Changes to a minibinder against a Nematocida Mog1p/PsbP-like protein

Target, the Mog1p/PsbP-like protein from Nematocida: MFLYDNSIDIKIPREHRDISQLIAAQNYQYMFAGGTDQDEFLIVDLMQPIPDVDLHIEDILGMNDVDGATVVSIQYTSTEFKRGIDTFLGKYRSSVRPVEVKKQPGMLDWMIAKVDGYISRNDGKVRLMHIYIGVTKYALSDIVLSLFKEGDVSAEKEAEIHEMMSTVKVLNSDIFITQ

Starting binder: RELTPEERREQRRAIREFVLWAPDFLLRNLLYVVENGIGVEKKEERKEELLSEEHRRESIRRLMEFFLELADEQ

The two are predicted to dock like this:
């Protein structure tokens, strides 16, 4: 799917619907609802680039008041992510071993973190959420994708999420310059 | 595609339950990008708008309508 006036190509999972206008999302943000069960949301954010991309992950977890956050896995394509990843794992007291992988040819460098945690509802019930956070490094922006899913995540679904987060492509940089 | 009356009642219940919760969740994620997004202008004015009761009620109404229409399409 081409976002931001055809500036960014993201392989949005099937059955995702753009809900950005329903909630007055910013021009540099998209929100999608997946499926018909109201159990999956994808958020695309154009963030200022920072050296320690783990701060994006911490901010997302903090803004959503995620309780009992457990790091499940981390993959990354560049040693530039390593310091931030190690800091993040230390803060969450995680023994997860991050995995360095080769990016697909022509793709930007990225990292993907999977975190499980609880998000409280206004009625006092809690929801176990599977949270996937992908950060793609571009010179003018950190492109941050966060996918929140309640309920079981199949291997096929997880592969679809990974494909999306590992193949973000910038087609036109003009949107970043006028910002 | 055709739901029993019981299945339809449960579907409507699930939609109502979600719509009471989802604006708070989604609104928190709107604030994330306002703080540190690439096009951050009028940050305090935008935060005030996003946190207003008017925006919350409007979001509930729009999300309810959207998901009910989506359910009727399935």
């Amino acid at each position: 799917m081409f976002l931001y006036d055809n500036s960014i190509d993201i392989k949005i999972p099937r059955e995702h619907r753009d809900i950005s206008q329903l909630i007055a999302a910013q021009n540099y943000q998209y929100m999608f609802a997946g499926g018909t069960d109201q159990d999956e949301f994808l958020i695309v954010d154009l963030m200022q680039p920072i050296p320690d991309v783990d701060l994006h992950i911490e901010d997302i977890l903090g803004m959503n008041d995620v309780d009992g956050a457990t790091v499940v896995s981390i993959q990354y394509t560049s040693t530039e992510f390593k310091r931030g990843i190690d800091t993040f794992l230390g803060k969450y007291r995680s023994s997860v071993r991050p995995v360095e992988v080769k990016k697909q040819p022509g793709m930007l460098d990225w990292m993907i973190a999977k975190v499980d945690g609880y998000i409280s509802r206004n009625d006092g019930k809690v929801r176990l959420m599977h949270i996937y956070i992908g950060v793609t490094k571009y010179a003018l922006s950190d492109i941050v994708l966060s996918l929140f899913k309640e309920g079981d995540v199949s291997a096929e679904k997880e592969a679809e999420i990974h494909e999306m987060m590992s193949t973000v492509k910038v087609l036109n940089s003009d949107i970043f310059i006028t910002q | 595609r055709e739901l029993t009356p019981e299945e339809r009642r449960e579907q409507r219940r699930a939609i109502r339950e979600f719509v009471l919760w989802a604006p708070d969740f989604l609104l928190r994620n709107l604030l994330y990008v306002v703080e540190n997004g690439i096009g951050v202008e009028k940050k305090e004015e935008r935060k005030e708008e996003l946190l207003s009761e008017e925006h919350r009620r409007e979001s509930i109404r729009r999300l309810m309508e959207f998901f009910l229409e989506l359910a009727d399409e399935q």

All structures and binding changes here were predicted by computation rather than observed in an experiment.

1. The first mutant combined D24Y and I38A. Binder Asp24 had hydrogen-bonded to target Asn122, while the loop residue Ile38 lay against target Tyr28, Leu46, Met47, Phe176 and Gln179. Relative to the starting design, the pair made the predicted interaction weaker. No reliable pose emerged, but losing either the hydrogen bond or the hydrophobic bulk could have been responsible.

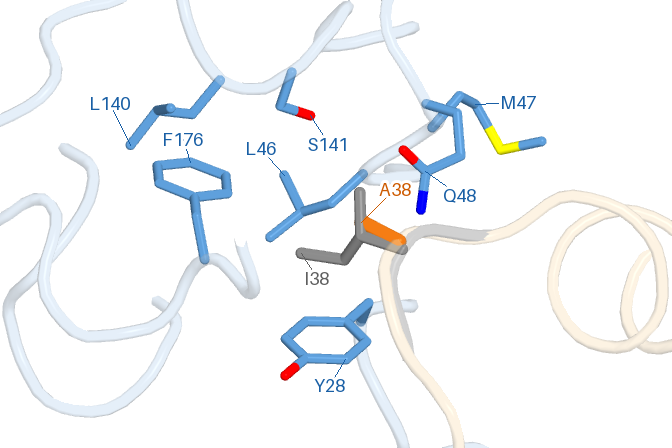
I38A near target Tyr28, Leu46, Met47 and Phe176, with the old side chain gray, the new one orange and target residues blue. Each close-up shows one of several predicted models, with close polar atoms joined by dashes; the description keeps to bonds found in a majority of the models.

2. R62L replaced an arginine in the binder's third helix that hydrogen-bonded to the backbone of target Gln21 and leaned on target Leu22. The starting design remained the better predicted binder by a wide margin. The mutant could not be placed with confidence. Leucine is shorter and its side chain cannot hydrogen-bond, so reach and polarity may both have mattered.

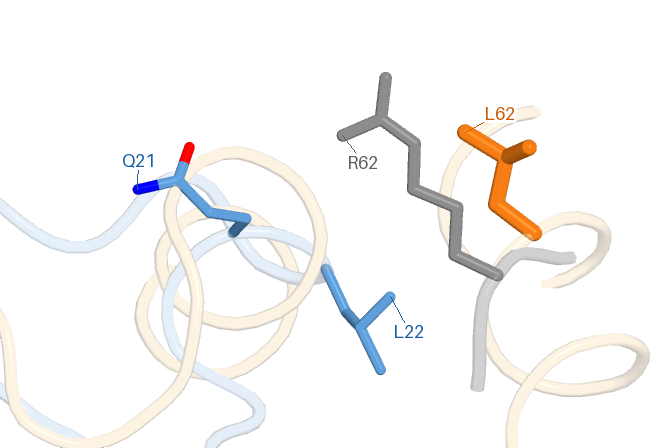
R62L laid onto the earlier pose, beside target Gln21 and Leu22.

3. R28K was paired with I38A. Binder Arg28 had rested on target Met63, and Ile38 on the patch around target Tyr28 and Phe176. The computed effect on binding was detrimental. Lys28 formed a salt bridge with target Asp65. Ala38 kept its backbone hydrogen bond to target Leu46 and touched Met47 and Gln48, but no longer reached the aromatic rings. That lost packing probably outweighed the new charge pair.

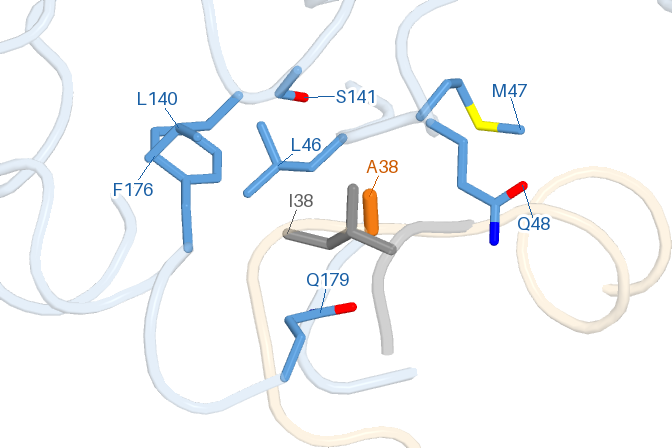
I38A among target Leu46, Met47, Gln48 and Phe176.

4. N29Q and V33S both fell in the binder's first helix. Asn29 had hydrogen-bonded to target Gln29 and Asn64 and touched Ile43, while Val33 sat against target Gln26, Gln29, Asp45 and Met47. Predicted engagement with the target intensified, making this the best design so far. Binder Gln29 kept the asparagine's contacts and also reached target Met31, and Ser33 touched only target Gln29. The extra reach may have helped, as may a small polar residue in largely polar surroundings.

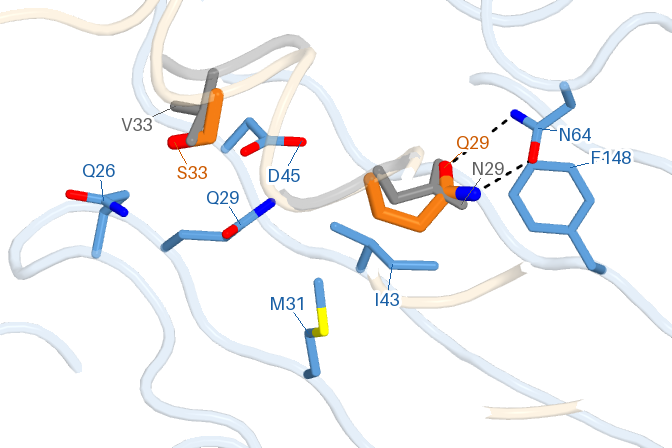
N29Q and V33S with target Gln26, Gln29, Met31, Ile43, Asp45 and Asn64.

5. L30I and R62F came next. Binder Leu30 had contacted target Ala25 and Met31, and Arg62 had contacted target Leu22. What the pair produced was weaker predicted binding than the best design so far. Ile30 kept both contacts and added target Gln26, whereas Phe62 only grazed Leu22. Binder His55 also lost its hydrogen bond to the backbone of target Ile23. Given mutant 2, removing the arginine seemed the likelier cause.

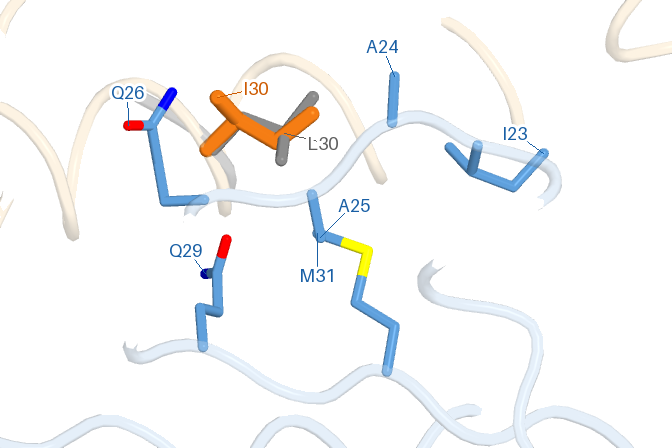
L30I beside target Ile23, Ala25, Gln26 and Met31.

6. L26V and S33R changed two residues of the first helix. Binder Leu26 had nestled among target Ile19, Ile23, Met31 and Phe41, and Ser33 had touched target Gln29. This mutant was expected to fall far short of the best design so far, and it had no trustworthy pose. Valine may have underfilled the hydrophobic site, or arginine may have been too large for the space serine occupied.

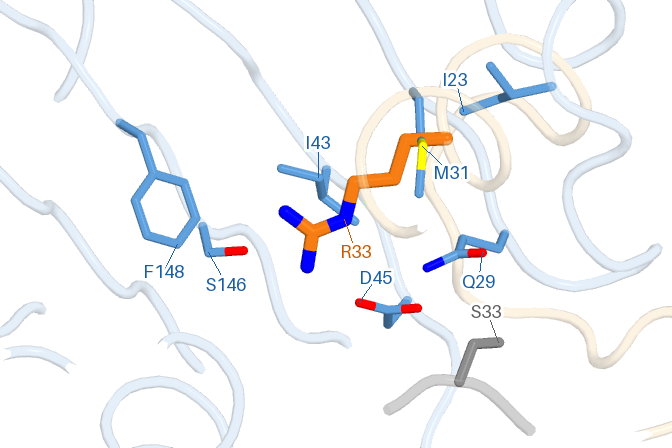
S33R laid onto the earlier pose, near target Gln29, Met31, Ile43 and Asp45.

7. W21Q was combined with Q74Y. Binder Trp21 had lain against target Phe41 and Arg121, while the C-terminal Gln74 had no lasting contact. Relative to the best design so far, the modelled interaction became much weaker, and the pose was uncertain. The tryptophan was the more plausible loss, since glutamine cannot offer a broad aromatic face to a phenyl ring and an arginine.

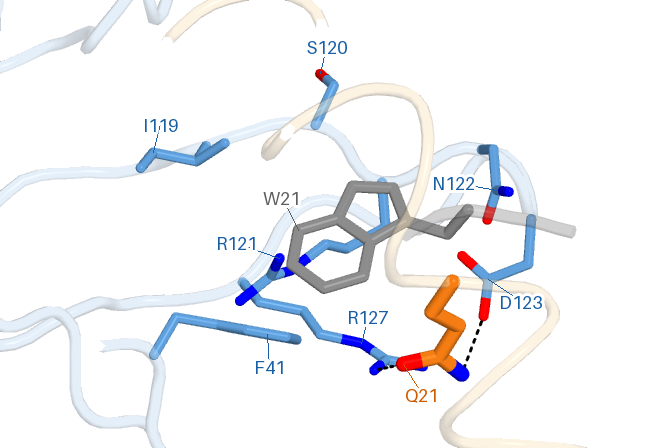
W21Q near target Phe41, Ser120, Arg121 and Asn122.

8. R1M and L51Q altered the binder's N-terminus and second helix, at positions with no persistent target contact. The mutant outperformed the best design so far as a predicted binder, and both changes were kept. Neither new residue engaged the target, although binder Phe67 gained a contact with target Ile19. The contacts did not really explain the improvement.

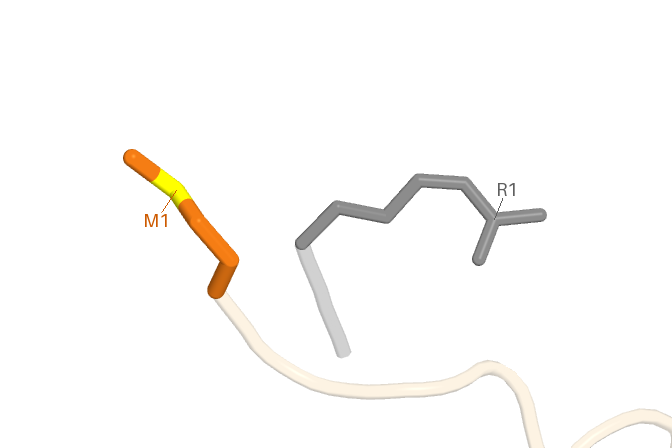
R1M, with the old binder laid onto the new pose and no target residue close enough to draw.

9. E17D went in with Y32G. Binder Glu17 had only brushed target Lys125, while Tyr32 covered target Asp45, Met47, Asp59, Ile60 and Met63. The predicted effect on binding was strongly detrimental, and no dependable pose was found. Glycine removes the whole side chain and tends to destabilize helices, so Y32G probably did most of the damage.

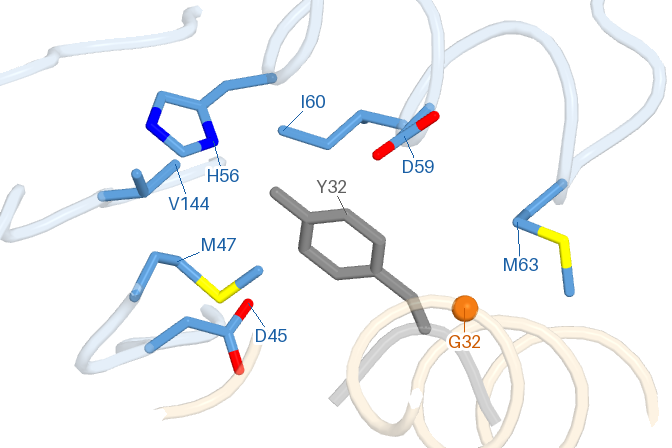
Y32G facing target Asp45, Met47, Asp59, Ile60 and Met63.

10. I15F and F25L both lay in the first helix. Binder Ile15 had made slight contact with target Gln38, and Phe25 had packed against target Phe41 and Phe148. Modelled engagement faded sharply compared with the best design so far. Phe15 settled against target Gln38, but Leu25 kept only Phe148, and binder Gln29 lost touch with target Met31. The site between the two target rings probably suited an aromatic residue better, though I15F could also have contributed.

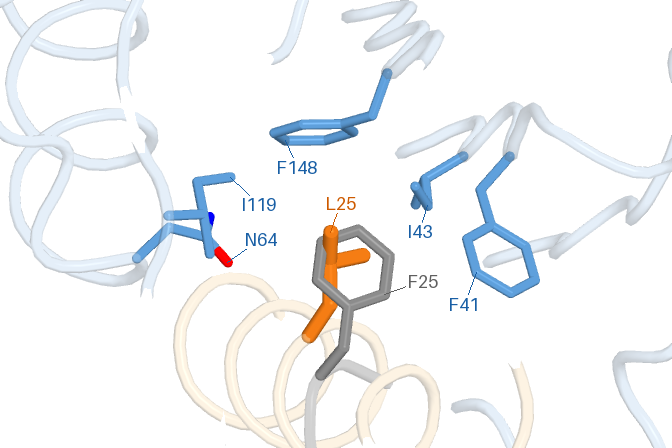
F25L among target Phe41, Ile43, Asn64, Ile119 and Phe148.

11. S59M and F66A were both in the third helix. Binder Ser59 had skimmed target Leu22 and Ile23, and Phe66 had rested on target Arg17 and Leu22. The pair produced weaker computed binding than the best design so far. Met59 packed against Ile23, while Ala66 retained only Leu22. Elsewhere, binder Arg46 let go of target Ala24 and Gln26. Losing the ring at 66 or adding bulk at 59 could have explained it.

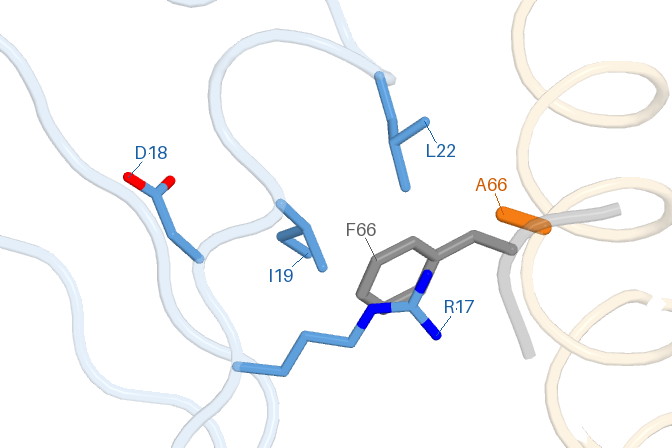
F66A beside target Arg17, Ile19 and Leu22.

12. L30K was tried alone, replacing the binder leucine that touched target Ala25 and Met31. The mutant was expected to surpass the best design so far, and it took that place. Lys30 lay along target Ile23 and hydrogen-bonded to its backbone, while binder His55 lost its own bond to that backbone. Lysine probably suited this spot because its carbon chain can pack while its amine reaches a carbonyl.

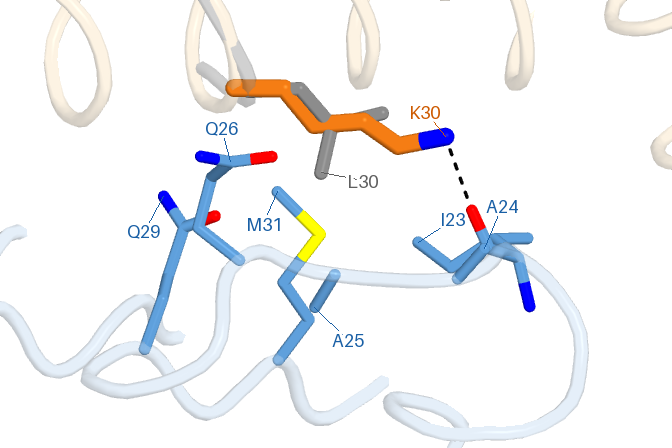
L30K near target Ile23, Ala24, Ala25 and Met31.

13. F18M was paired with I38V. Binder Phe18 had contacted target Gln38 and Phe41, and Ile38 had spanned target Tyr28, Leu46, Met47, Gln48 and Phe176. Relative to the best design so far, the predicted interaction was much weaker. Met18 kept both partners and Val38 kept the backbone bond to target Leu46, but valine no longer reached Tyr28 or Phe176. This echoed mutant 3 and suggested that the patch needed isoleucine's length, although the ring at 18 may also have counted.

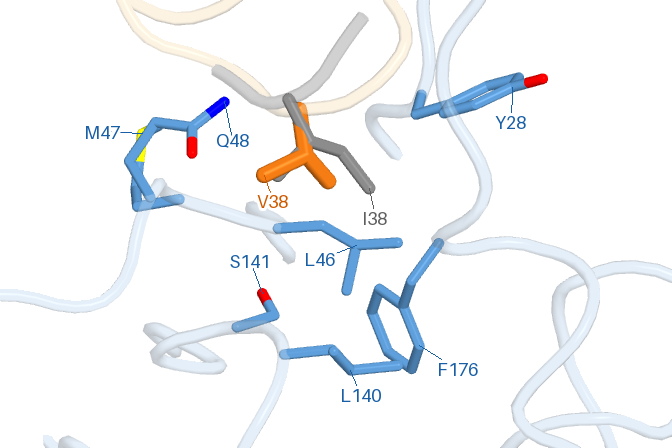
I38V among target Tyr28, Leu46, Met47, Gln48 and Phe176.

14. E41M and L63E followed. Binder Glu41, in a loop, had no stable target contact, and Leu63 had packed against target Ile23. The best design so far stayed well ahead as a predicted binder. The mutant's pose was unreliable, but placing a carboxylate against a hydrophobic side chain was the more obvious liability.

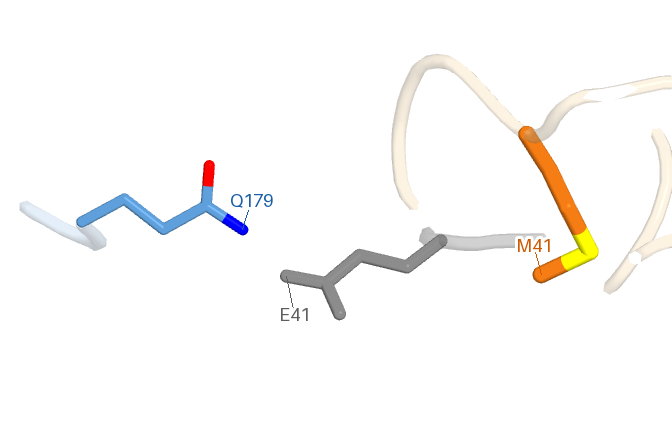
E41M laid onto the earlier pose, near target Gln179.

15. S59Y, on its own, replaced a binder serine that just reached target Ile23. Its computed effect on binding was severely detrimental. Tyr59 packed against target Leu22 and Ile23, but binder Leu26 lost its contact with Ile23, and Lys30 lost its hydrogen bond there. The ring probably crowded out more useful interactions. Methionine at 59 had also come with weaker predicted binding, which fitted a preference for something small.

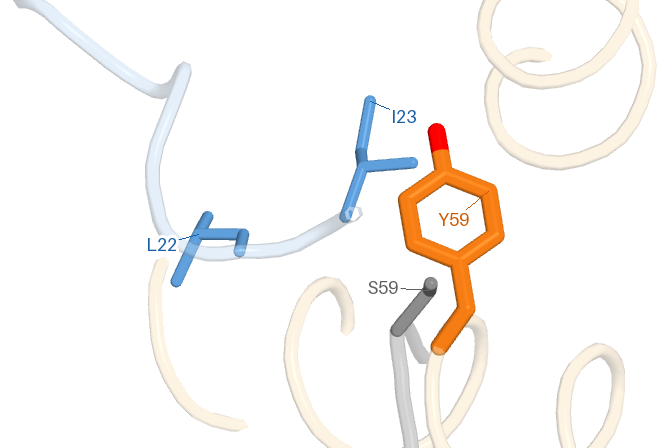
S59Y against target Leu22 and Ile23.

16. G37M was combined with F67Q. Binder Gly37 had lightly touched target Leu46, Met47 and Gln48, and Phe67 had rested on target Gln38. Predicted engagement fell far below that of the best design so far, with no convincing pose. A side chain at 37 may have distorted the loop carrying Ile38, or glutamine may have been a poor substitute for the ring's packing.

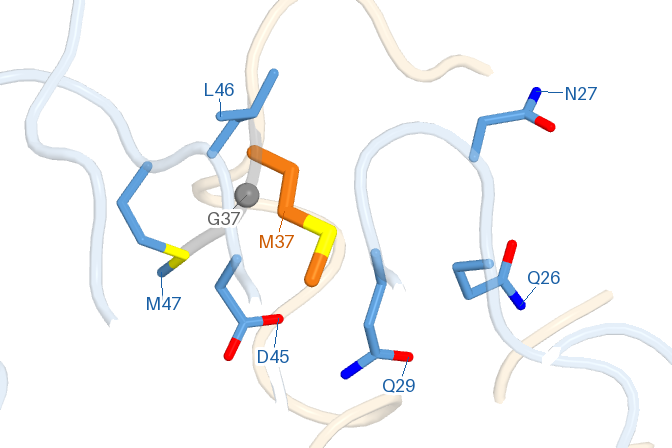
G37M near target Gln26, Asp45, Leu46 and Met47.

17. P23F and K30I both changed the first helix. Binder Pro23 had made no regular target contact, and Lys30 had packed against target Ile23 and hydrogen-bonded to its backbone. What they produced was tighter predicted binding than the best design so far, and both were kept. Binder Phe23 now touched target Ile23, and Ile30 contacted target Ile23, Ala25 and Met31. Broader hydrophobic cover may have repaid the lost hydrogen bond, and removing a proline may have steadied the helix. Isoleucine at 30 had also appeared in the weaker mutant 5, so its benefit here could not be assumed.

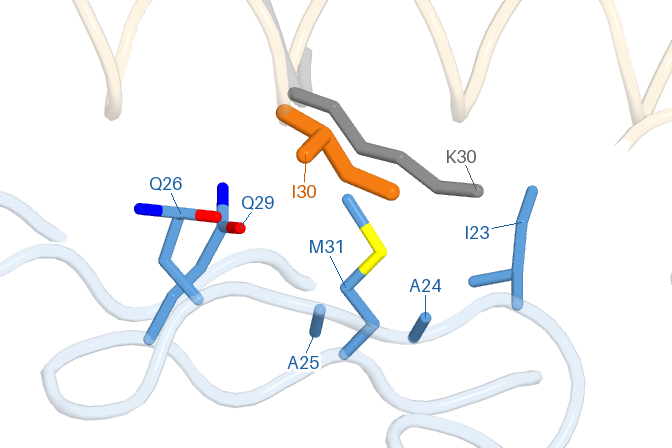
K30I beside target Ile23, Ala25, Gln26 and Met31.

Mutant 17 was the best design overall, with a confidently modelled interface and far better predicted binding than the start. It carried R1M, P23F, N29Q, L30I (by way of lysine), V33S and L51Q.

Final binder: MELTPEERREQRRAIREFVLWAFDFLLRQILYSVENGIGVEKKEERKEELQSEEHRRESIRRLMEFFLELADEQ

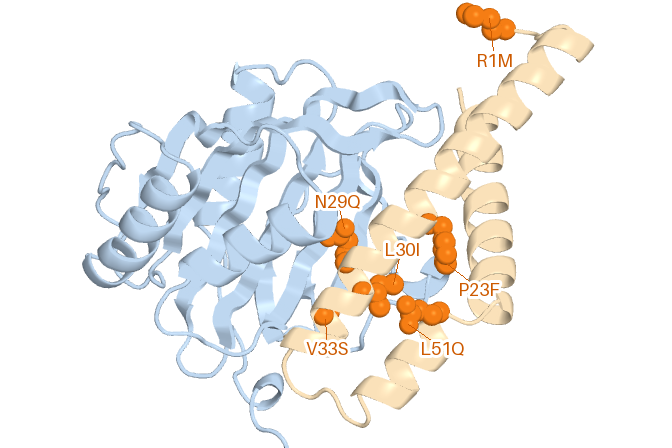
The whole final complex, with the target pale blue, the binder pale orange and the side chains that differ from the start as orange spheres.

The predictions favored large hydrophobic side chains along the binder's first helix: Phe18, Trp21, Phe25 and Leu26 around target Phe41, and Tyr32 over target Met47, Ile60 and Met63. In the following loop they favored Gly37 and a full-length Ile38, which reached target Tyr28 and Phe176 while pairing with the Leu46 backbone. The third helix did best with Arg62 and Leu63 near target Leu22 and Ile23, and with phenylalanines at 66 and 67. Most of these were changed only in pairs, so their individual importance remained an inference.

The models also favored binder Gln29, reaching target Met31 and Asn64, together with a small Ser33. Around target Ile23, they preferred lysine to leucine at binder position 30, and then isoleucine when accompanied by Phe23. They argued against shrinking the hydrophobic anchors, replacing Arg62 with a nonpolar residue, putting an acid at 63, or adding bulk at 59, where even a side chain that gained contacts lowered predicted binding.